# Editing a minibinder against an SCP2 domain protein

Our target was an SCP2 sterol-binding domain-containing protein from Actinomycetota.

Target sequence: MAVKFLSPEWLSEVTTALENHQGFQDAAREMELAIQFNVLDSPLGDTGYHLMITPQAITIALGIREDLDMTISQSYETAAAIMKGSLNVQSAFITGKIKVSGNLAKLMVHRNGIEQWLAAVSDIDVEY

Starting binder: NNSSNPRDYDLSDPDERRRFVEVNARKFMAMLRSGRASAKKYSPEDEEVARAVMWIMGDKDLFDEFKAALKKQ

Structure prediction before any mutation:
């Protein structure tokens, strides 16, 4: 059954997906990275979630935090289009639909872990 | 061509692909050396480089080329 994007049920599904993904769990043992994802103009207003990864713990939580390593911001419409496959994520970066700030070098170091995170969550059945 | 934007290049041309990679490696290294690559807000110019780096990270082969170019800076 589909879970609503940015809901507690969605968060639970993401948590389970990460816990069950060996490639991500292996990558996480060598990661120290914290990312805020801002989602603007959602049905629930401006909201977000953050992913915090250390060798000891992987945490994902709803809400907005500042002073993490990276902030990635996009509209709800952009996020939904990317997840549905109707907007290419690389095009979204270049056309400014996704804004990025923070420690870019640290993000580059952890590219493999980010790729594993995206793979782990790709099969979640999400309602927009 | 000194643009960070991949859309200003024909990336099927090896010379243009190399130039795109080298331009962004030079600009990103400048951001790193000046401490701007961890800024809470990027200048408009640095934002363009950051977007290009994010775009490059999405293509494994291109990212490997970019890392090699960074080592030469």
């Amino acid at each position: 059954m589909a879970v609503k994007f940015l809901s507690p049920e969605w968060l639970s599904e993401v948590t389970t997906a990460l816990e069950n993904h060996q490639g991500f769990q292996d990558a996480a043992r060598e990661m120290e990275l914290a990312i805020q994802f801002n989602v603007l103009d959602s049905p629930l207003g401006d909201t977000g979630y953050h992913l915090m990864i250390t060798p000891q713990a992987i945490t994902i939580a709803l809400g907005i935090r500042e002073d993490l390593d990276m902030t990635i911001s996009q509209s709800y419409e952009t996020a939904a289009a990317i997840m549905k496959g109707s907007l290419n994520v690389q095009s979204a970066f270049i056309t400014g639909k996704i804004k990025v700030s923070g420690n870019l070098a640290k993000l580059m170091v952890h590219r493999n872990g980010i790729e594993q995170w995206l793979a782990a969550v790709s099969d979640i059945d999400v309602e927009y | 061509n000194n643009s960070s934007n991949p859309r200003d290049y024909d990336l099927s041309d090896p010379d243009e692909r190399r130039r795109f990679v080298e331009v962004n490696a030079r600009k990103f290294m400048a951001m790193l050396r000046s401490g701007r690559a961890s800024a809470k807000k990027y200048s408009p110019e640095d934002e363009e480089v950051a977007r290009a780096v994010m775009w490059i990270m999405g293509d494994k082969d291109l990212f490997d080329e970019f890392k090699a170019a960074l080592k030469k800076q």

Every structure and binding outcome here was predicted by computer, and none was measured.

## Trial 1

We begin with binder edits P6I, W55M and F63Y, which together ranked far worse than the starting design, our incumbent. In the early loop, I6 still touched target I94. On helix 3, Y63 kept its packing and added a hydrogen bond to target M108's backbone. But on helix 2, M55 lost tryptophan's packing and backbone hydrogen bond with target Q90, a plausible source of the drop.

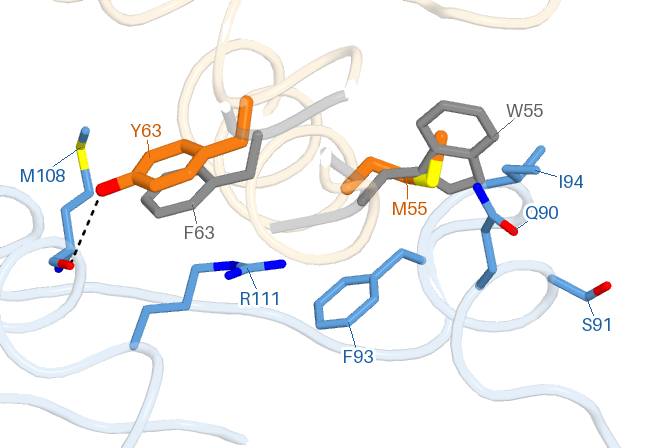
W55M and F63Y near target Q90, I94, M108 and R111, with old side chains gray, new ones orange and target residues blue. Here and below, any dashes link polar atoms that lie close in one sampled model; the text follows the consensus of the predictions, so the two can differ.

## Trial 2

K40L with F63Y came out far behind in the prediction. The backbone of binder loop residue K40 had hydrogen-bonded to target S101, while F63 had rested against target M108 and R111. The variant could not be placed reliably, so its contacts offered no explanation.

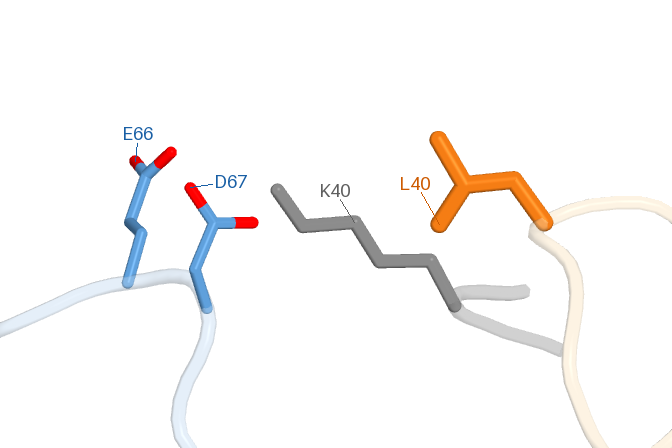
K40L, overlaid on the incumbent's pose, near target E66 and D67.

## Trial 3

R7S, Y42K and M57R scored far below the incumbent, with no dependable pose. In the binder's loops, R7 had touched target I94, and Y42 target V100 and S101. On helix 2, M57 had met target L107, M108 and R111. Arginine there would bring positive charge to a greasy patch beside another arginine, probably a poor match.

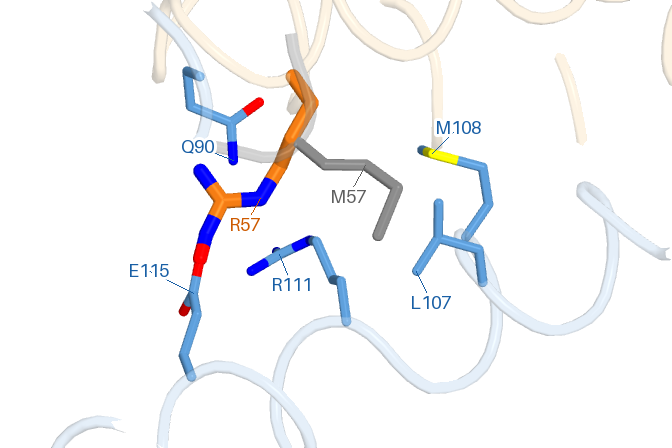
M57R beside target L107, M108 and R111.

## Trial 4

Next, R7K, L32N and F63W ranked far worse, and the pose was uncertain. On helix 1, L32 had only grazed target A105, so asparagine may have disturbed the binder's own packing instead. Tryptophan may also have been too large for phenylalanine's place against target M108 and R111.

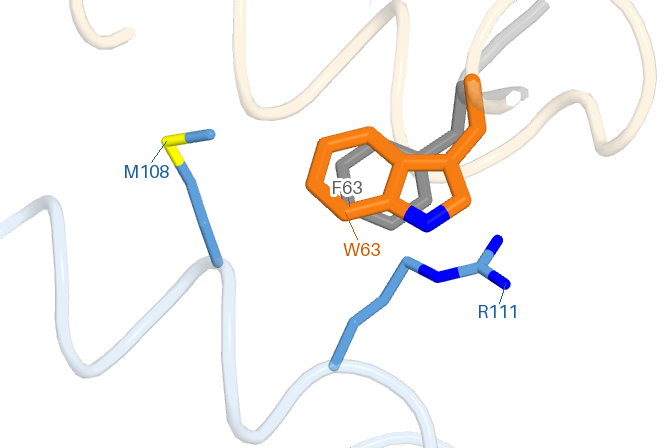
F63W beside target M108 and R111.

## Trial 5

Y42Q and M54F put the design far behind. Binder Q42 left target V100, S101 and G102 for N103. On helix 2, F54 kept target F93 and L107 but traded V100 and L104 for M108. The whole binder shifted: its A50 reached target L104, its F28 left that residue, and its P6 and R7 left target I94. Perhaps a rigid ring could not fit where methionine had.

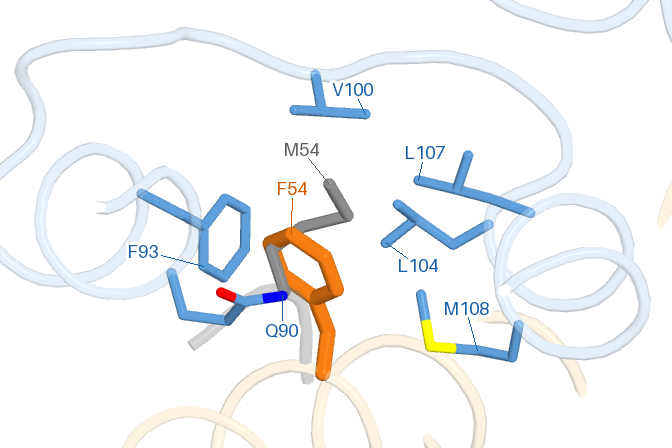
M54F among target F93, V100, L104, L107 and M108.

## Trial 6

With R7A, F28W and M54A, the design scored far below the incumbent and had no trustworthy pose. On helix 1, F28 had covered target L104, A105 and M108. Tryptophan could have crowded that spot, while alanine at binder position 54 would have left a hollow against target F93, V100, L104 and L107.

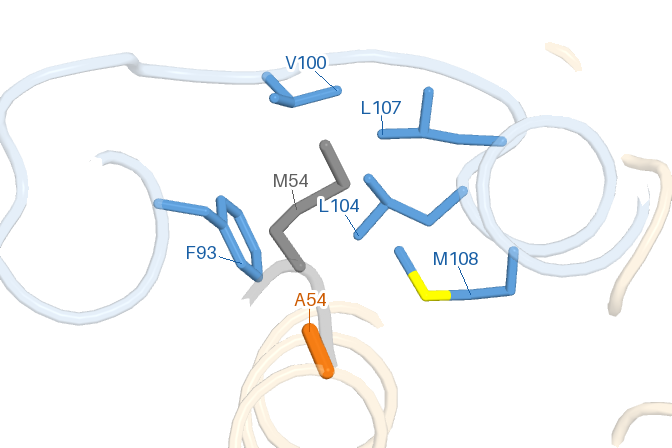
M54A facing target F93, V100, L104 and L107.

## Trial 7

F28L and F66N ranked far worse. Both binder phenylalanines, from helices 1 and 3, had pressed on target M108. The new contacts were uncertain, but a smaller leucine and a polar asparagine probably gave that hydrophobic side chain poorer cover.

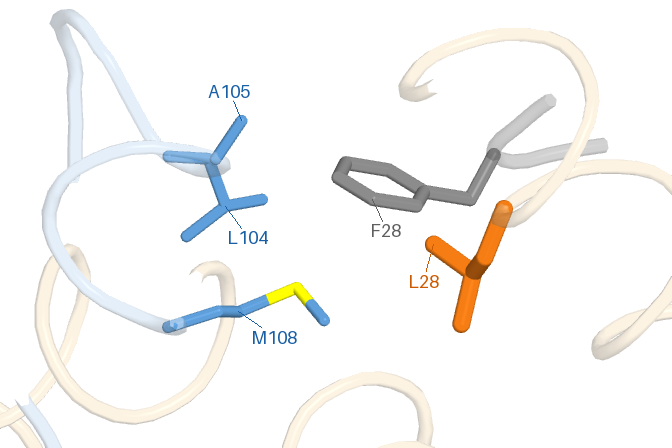
F28L, overlaid on the incumbent's pose, near target L104, A105 and M108.

## Trial 8

F28L, A37S and K40R also came out far behind, without a reliable placement. Binder loop residues A37 and K40 had used their backbones to hydrogen-bond with target L104 and S101, respectively. Such bonds can survive a new side chain, so a changed loop shape or the missing ring might have been responsible.

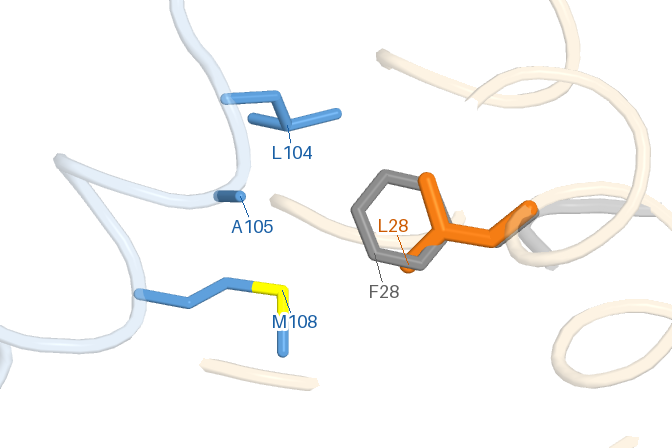
F28L against target L104, A105 and M108, using the incumbent's pose.

## Trial 9

The pair Y42N and M54F scored far below the incumbent, and its position stayed unresolved. Binder Y42 had combined packing with a hydrogen bond to target G102's backbone. Asparagine was probably too short to do both, although M54F could equally have caused the drop.

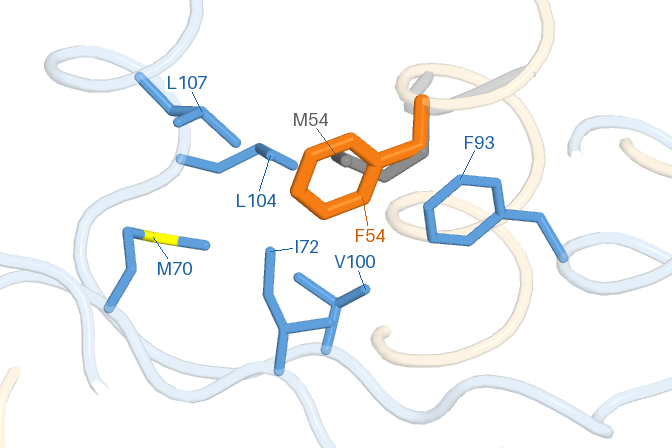
M54F, overlaid on the incumbent's pose, near target F93, V100, L104 and L107.

## Trial 10

Y42E, R51T and L70D ranked far worse and gave no convincing pose. On helix 2, R51 had lain against target F93, which threonine might not reach. On helix 3, L70 had just brushed target M108. Acids at binder positions 42 and 70 would also be costly to bury.

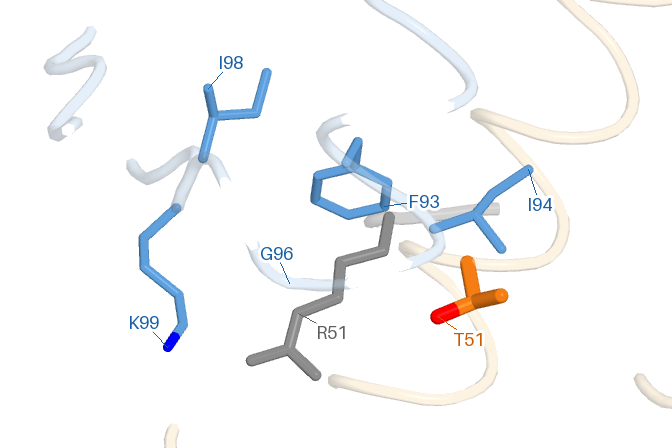
R51T near target F93, I94 and K99.

## Trial 11

E47I, R51N and F66W left the design far behind, its pose in doubt. On helix 2, E47 had sat at the edge of contact with target K99, and isoleucine removed a complementary charge. Asparagine may have fallen short of target F93, and tryptophan may have crowded target M108.

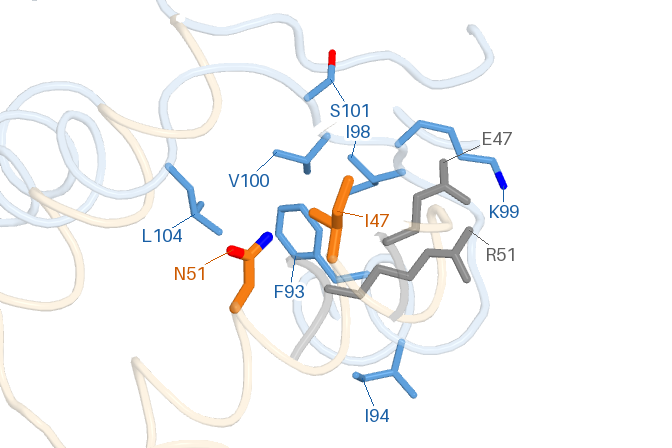
R51N and E47I, overlaid on the incumbent's pose, near target F93, K99 and V100.

## Trial 12

A37N, M54I and F63D scored far below the incumbent, with no clear placement. Isoleucine is hydrophobic, but shorter than methionine and branched, so it may have filled the space between target F93 and L107 poorly. Aspartate might pair with target R111, but could hardly replace a ring against target M108.

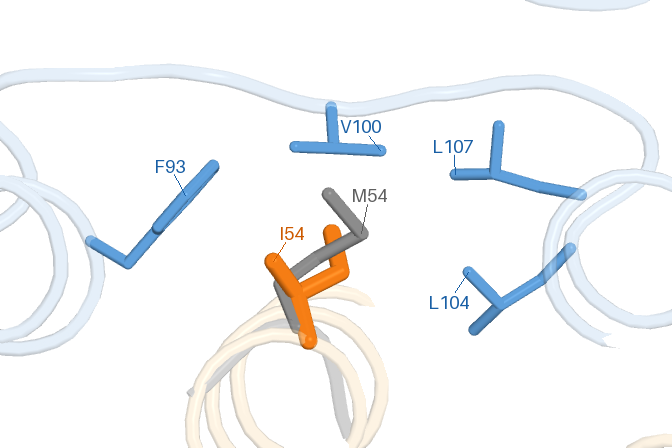
M54I among target F93, V100, L104 and L107, using the incumbent's pose.

## Trial 13

A39Q with W55T ranked worse, though less severely. Binder loop residue Q39 kept the backbone hydrogen bond to target G102, T55 still met target Q90 and I94, and binder L70 gained packing on target M108. These contacts did not explain the loss; perhaps threonine buried less surface than tryptophan.

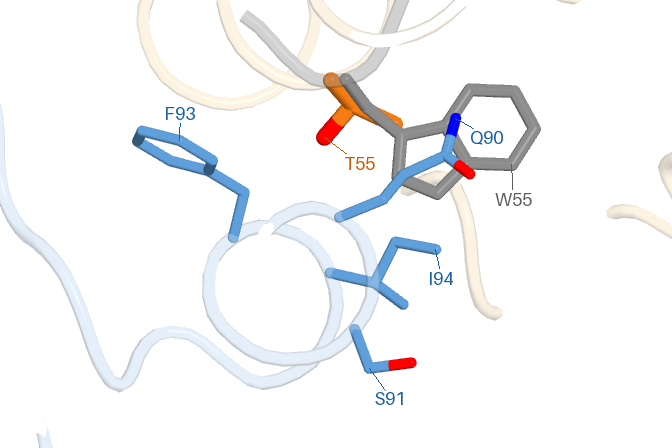
W55T beside target Q90, F93 and I94.

## Trial 14

A39Y, M54F and F66H came out far behind and could not be positioned with confidence. Tyrosine added bulk to the loop alongside target G102, and histidine offered target M108 a more polar partner. Once again, a ring may have been an awkward replacement for the binder's flexible M54.

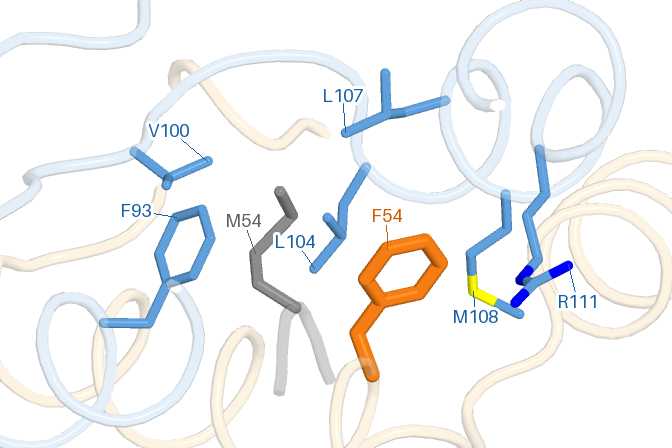
M54F, overlaid on the incumbent's pose, near target F93, L104, L107 and M108.

## Trial 15

S38N and M57L ranked better, and both were carried into a new incumbent. In the binder's loop, S38 had touched target N103; N38 also reached target G102 and hydrogen-bonded to N103's backbone. Binder L57 preserved methionine's contacts with target L107, M108 and R111, and binder R51 gained packing on target I94. The longer amide or leucine's hydrophobic fit could have helped, but neither edit was tested alone.

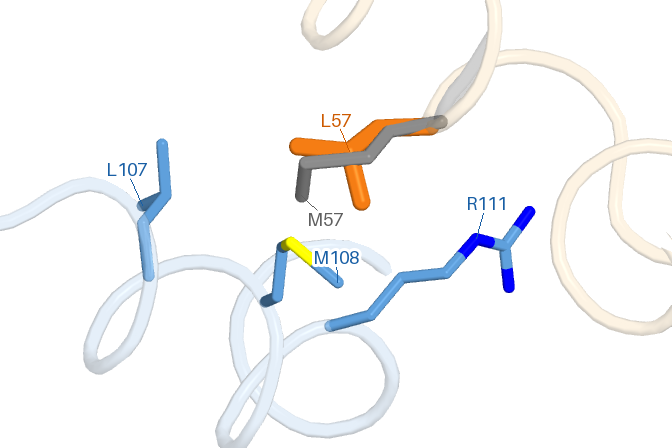
M57L beside target L107, M108 and R111.

## Trial 16

A37T and Y42I scored far below the new incumbent, leaving the pose uncertain. Binder A37 had bonded to target L104's backbone, while Y42 had lain against target S101 and L104 and bonded to G102. Branching near the backbone may have strained this loop, and isoleucine lacked tyrosine's reach and hydroxyl.

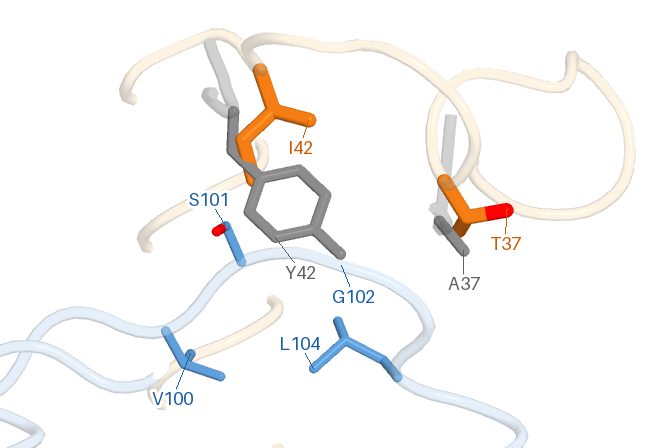
A37T and Y42I, overlaid on the incumbent's pose, near target V100, S101, G102 and L104.

## Trial 17

A30E, A39S and E47Q came out ahead in the prediction, and all were kept. On helix 1, position 30 made no lasting target contact before or after, and S39 retained the backbone bond to target G102. Binder E47 had formed a salt bridge with target K99 in the incumbent; Q47 instead packed against that lysine and hydrogen-bonded to target V100's backbone.

Nearby, binder Y42 regained target V100, while binder K40 lost its bond to target S101. Binder R51 left target I94 and the like charge of K99, touching target G96 and bonding to I98's backbone. This rearrangement may explain the gain, though no edit was isolated.

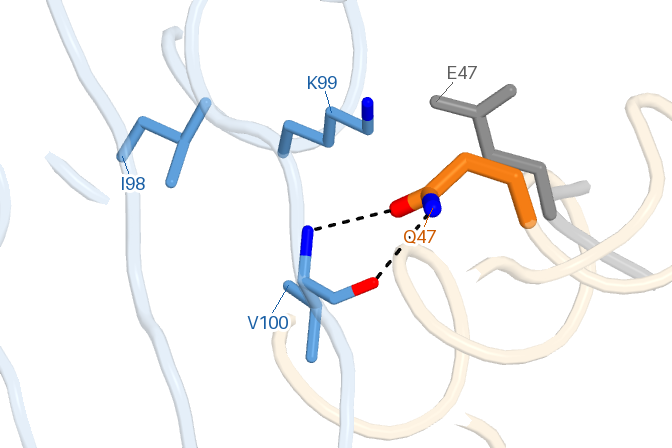
E47Q beside target I98, K99 and V100.

## What this target wants

The best design carried A30E, S38N, A39S, E47Q and M57L. It ranked far better than the start, with a confidently predicted interface.

Final binder: NNSSNPRDYDLSDPDERRRFVEVNARKFMEMLRSGRANSKKYSPEDQEVARAVMWILGDKDLFDEFKAALKKQ

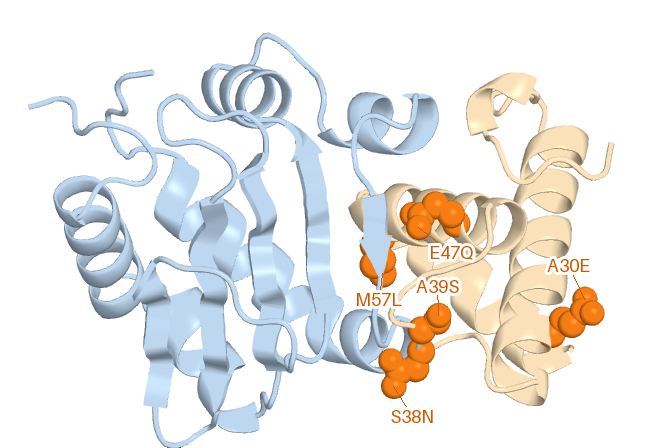
The final complex, target pale blue and binder pale orange, with side chains that differ from the start as orange spheres.

So what should you take away? First, the predictions favored closely fitted hydrophobic side chains. Binder M54 met target F93, V100 and L107, and binder W55 covered target Q90 and I94. The binder's F28, V53, L57, F63 and F66 surrounded target M108.

Second, they favored hydrogen bonds to the target's backbone from I98 to L104. The binder supplied these through the backbones of small residues, A37 and S39, and the polar groups of N38, Y42, Q47 and R51.

Finally, they disfavored designs that replaced binder A37, Y42 or M54, shortened R51 or W55, altered the phenylalanines, or put arginine at position 57. Those edits always came with others, so treat each as a caution whose individual effect remains unknown.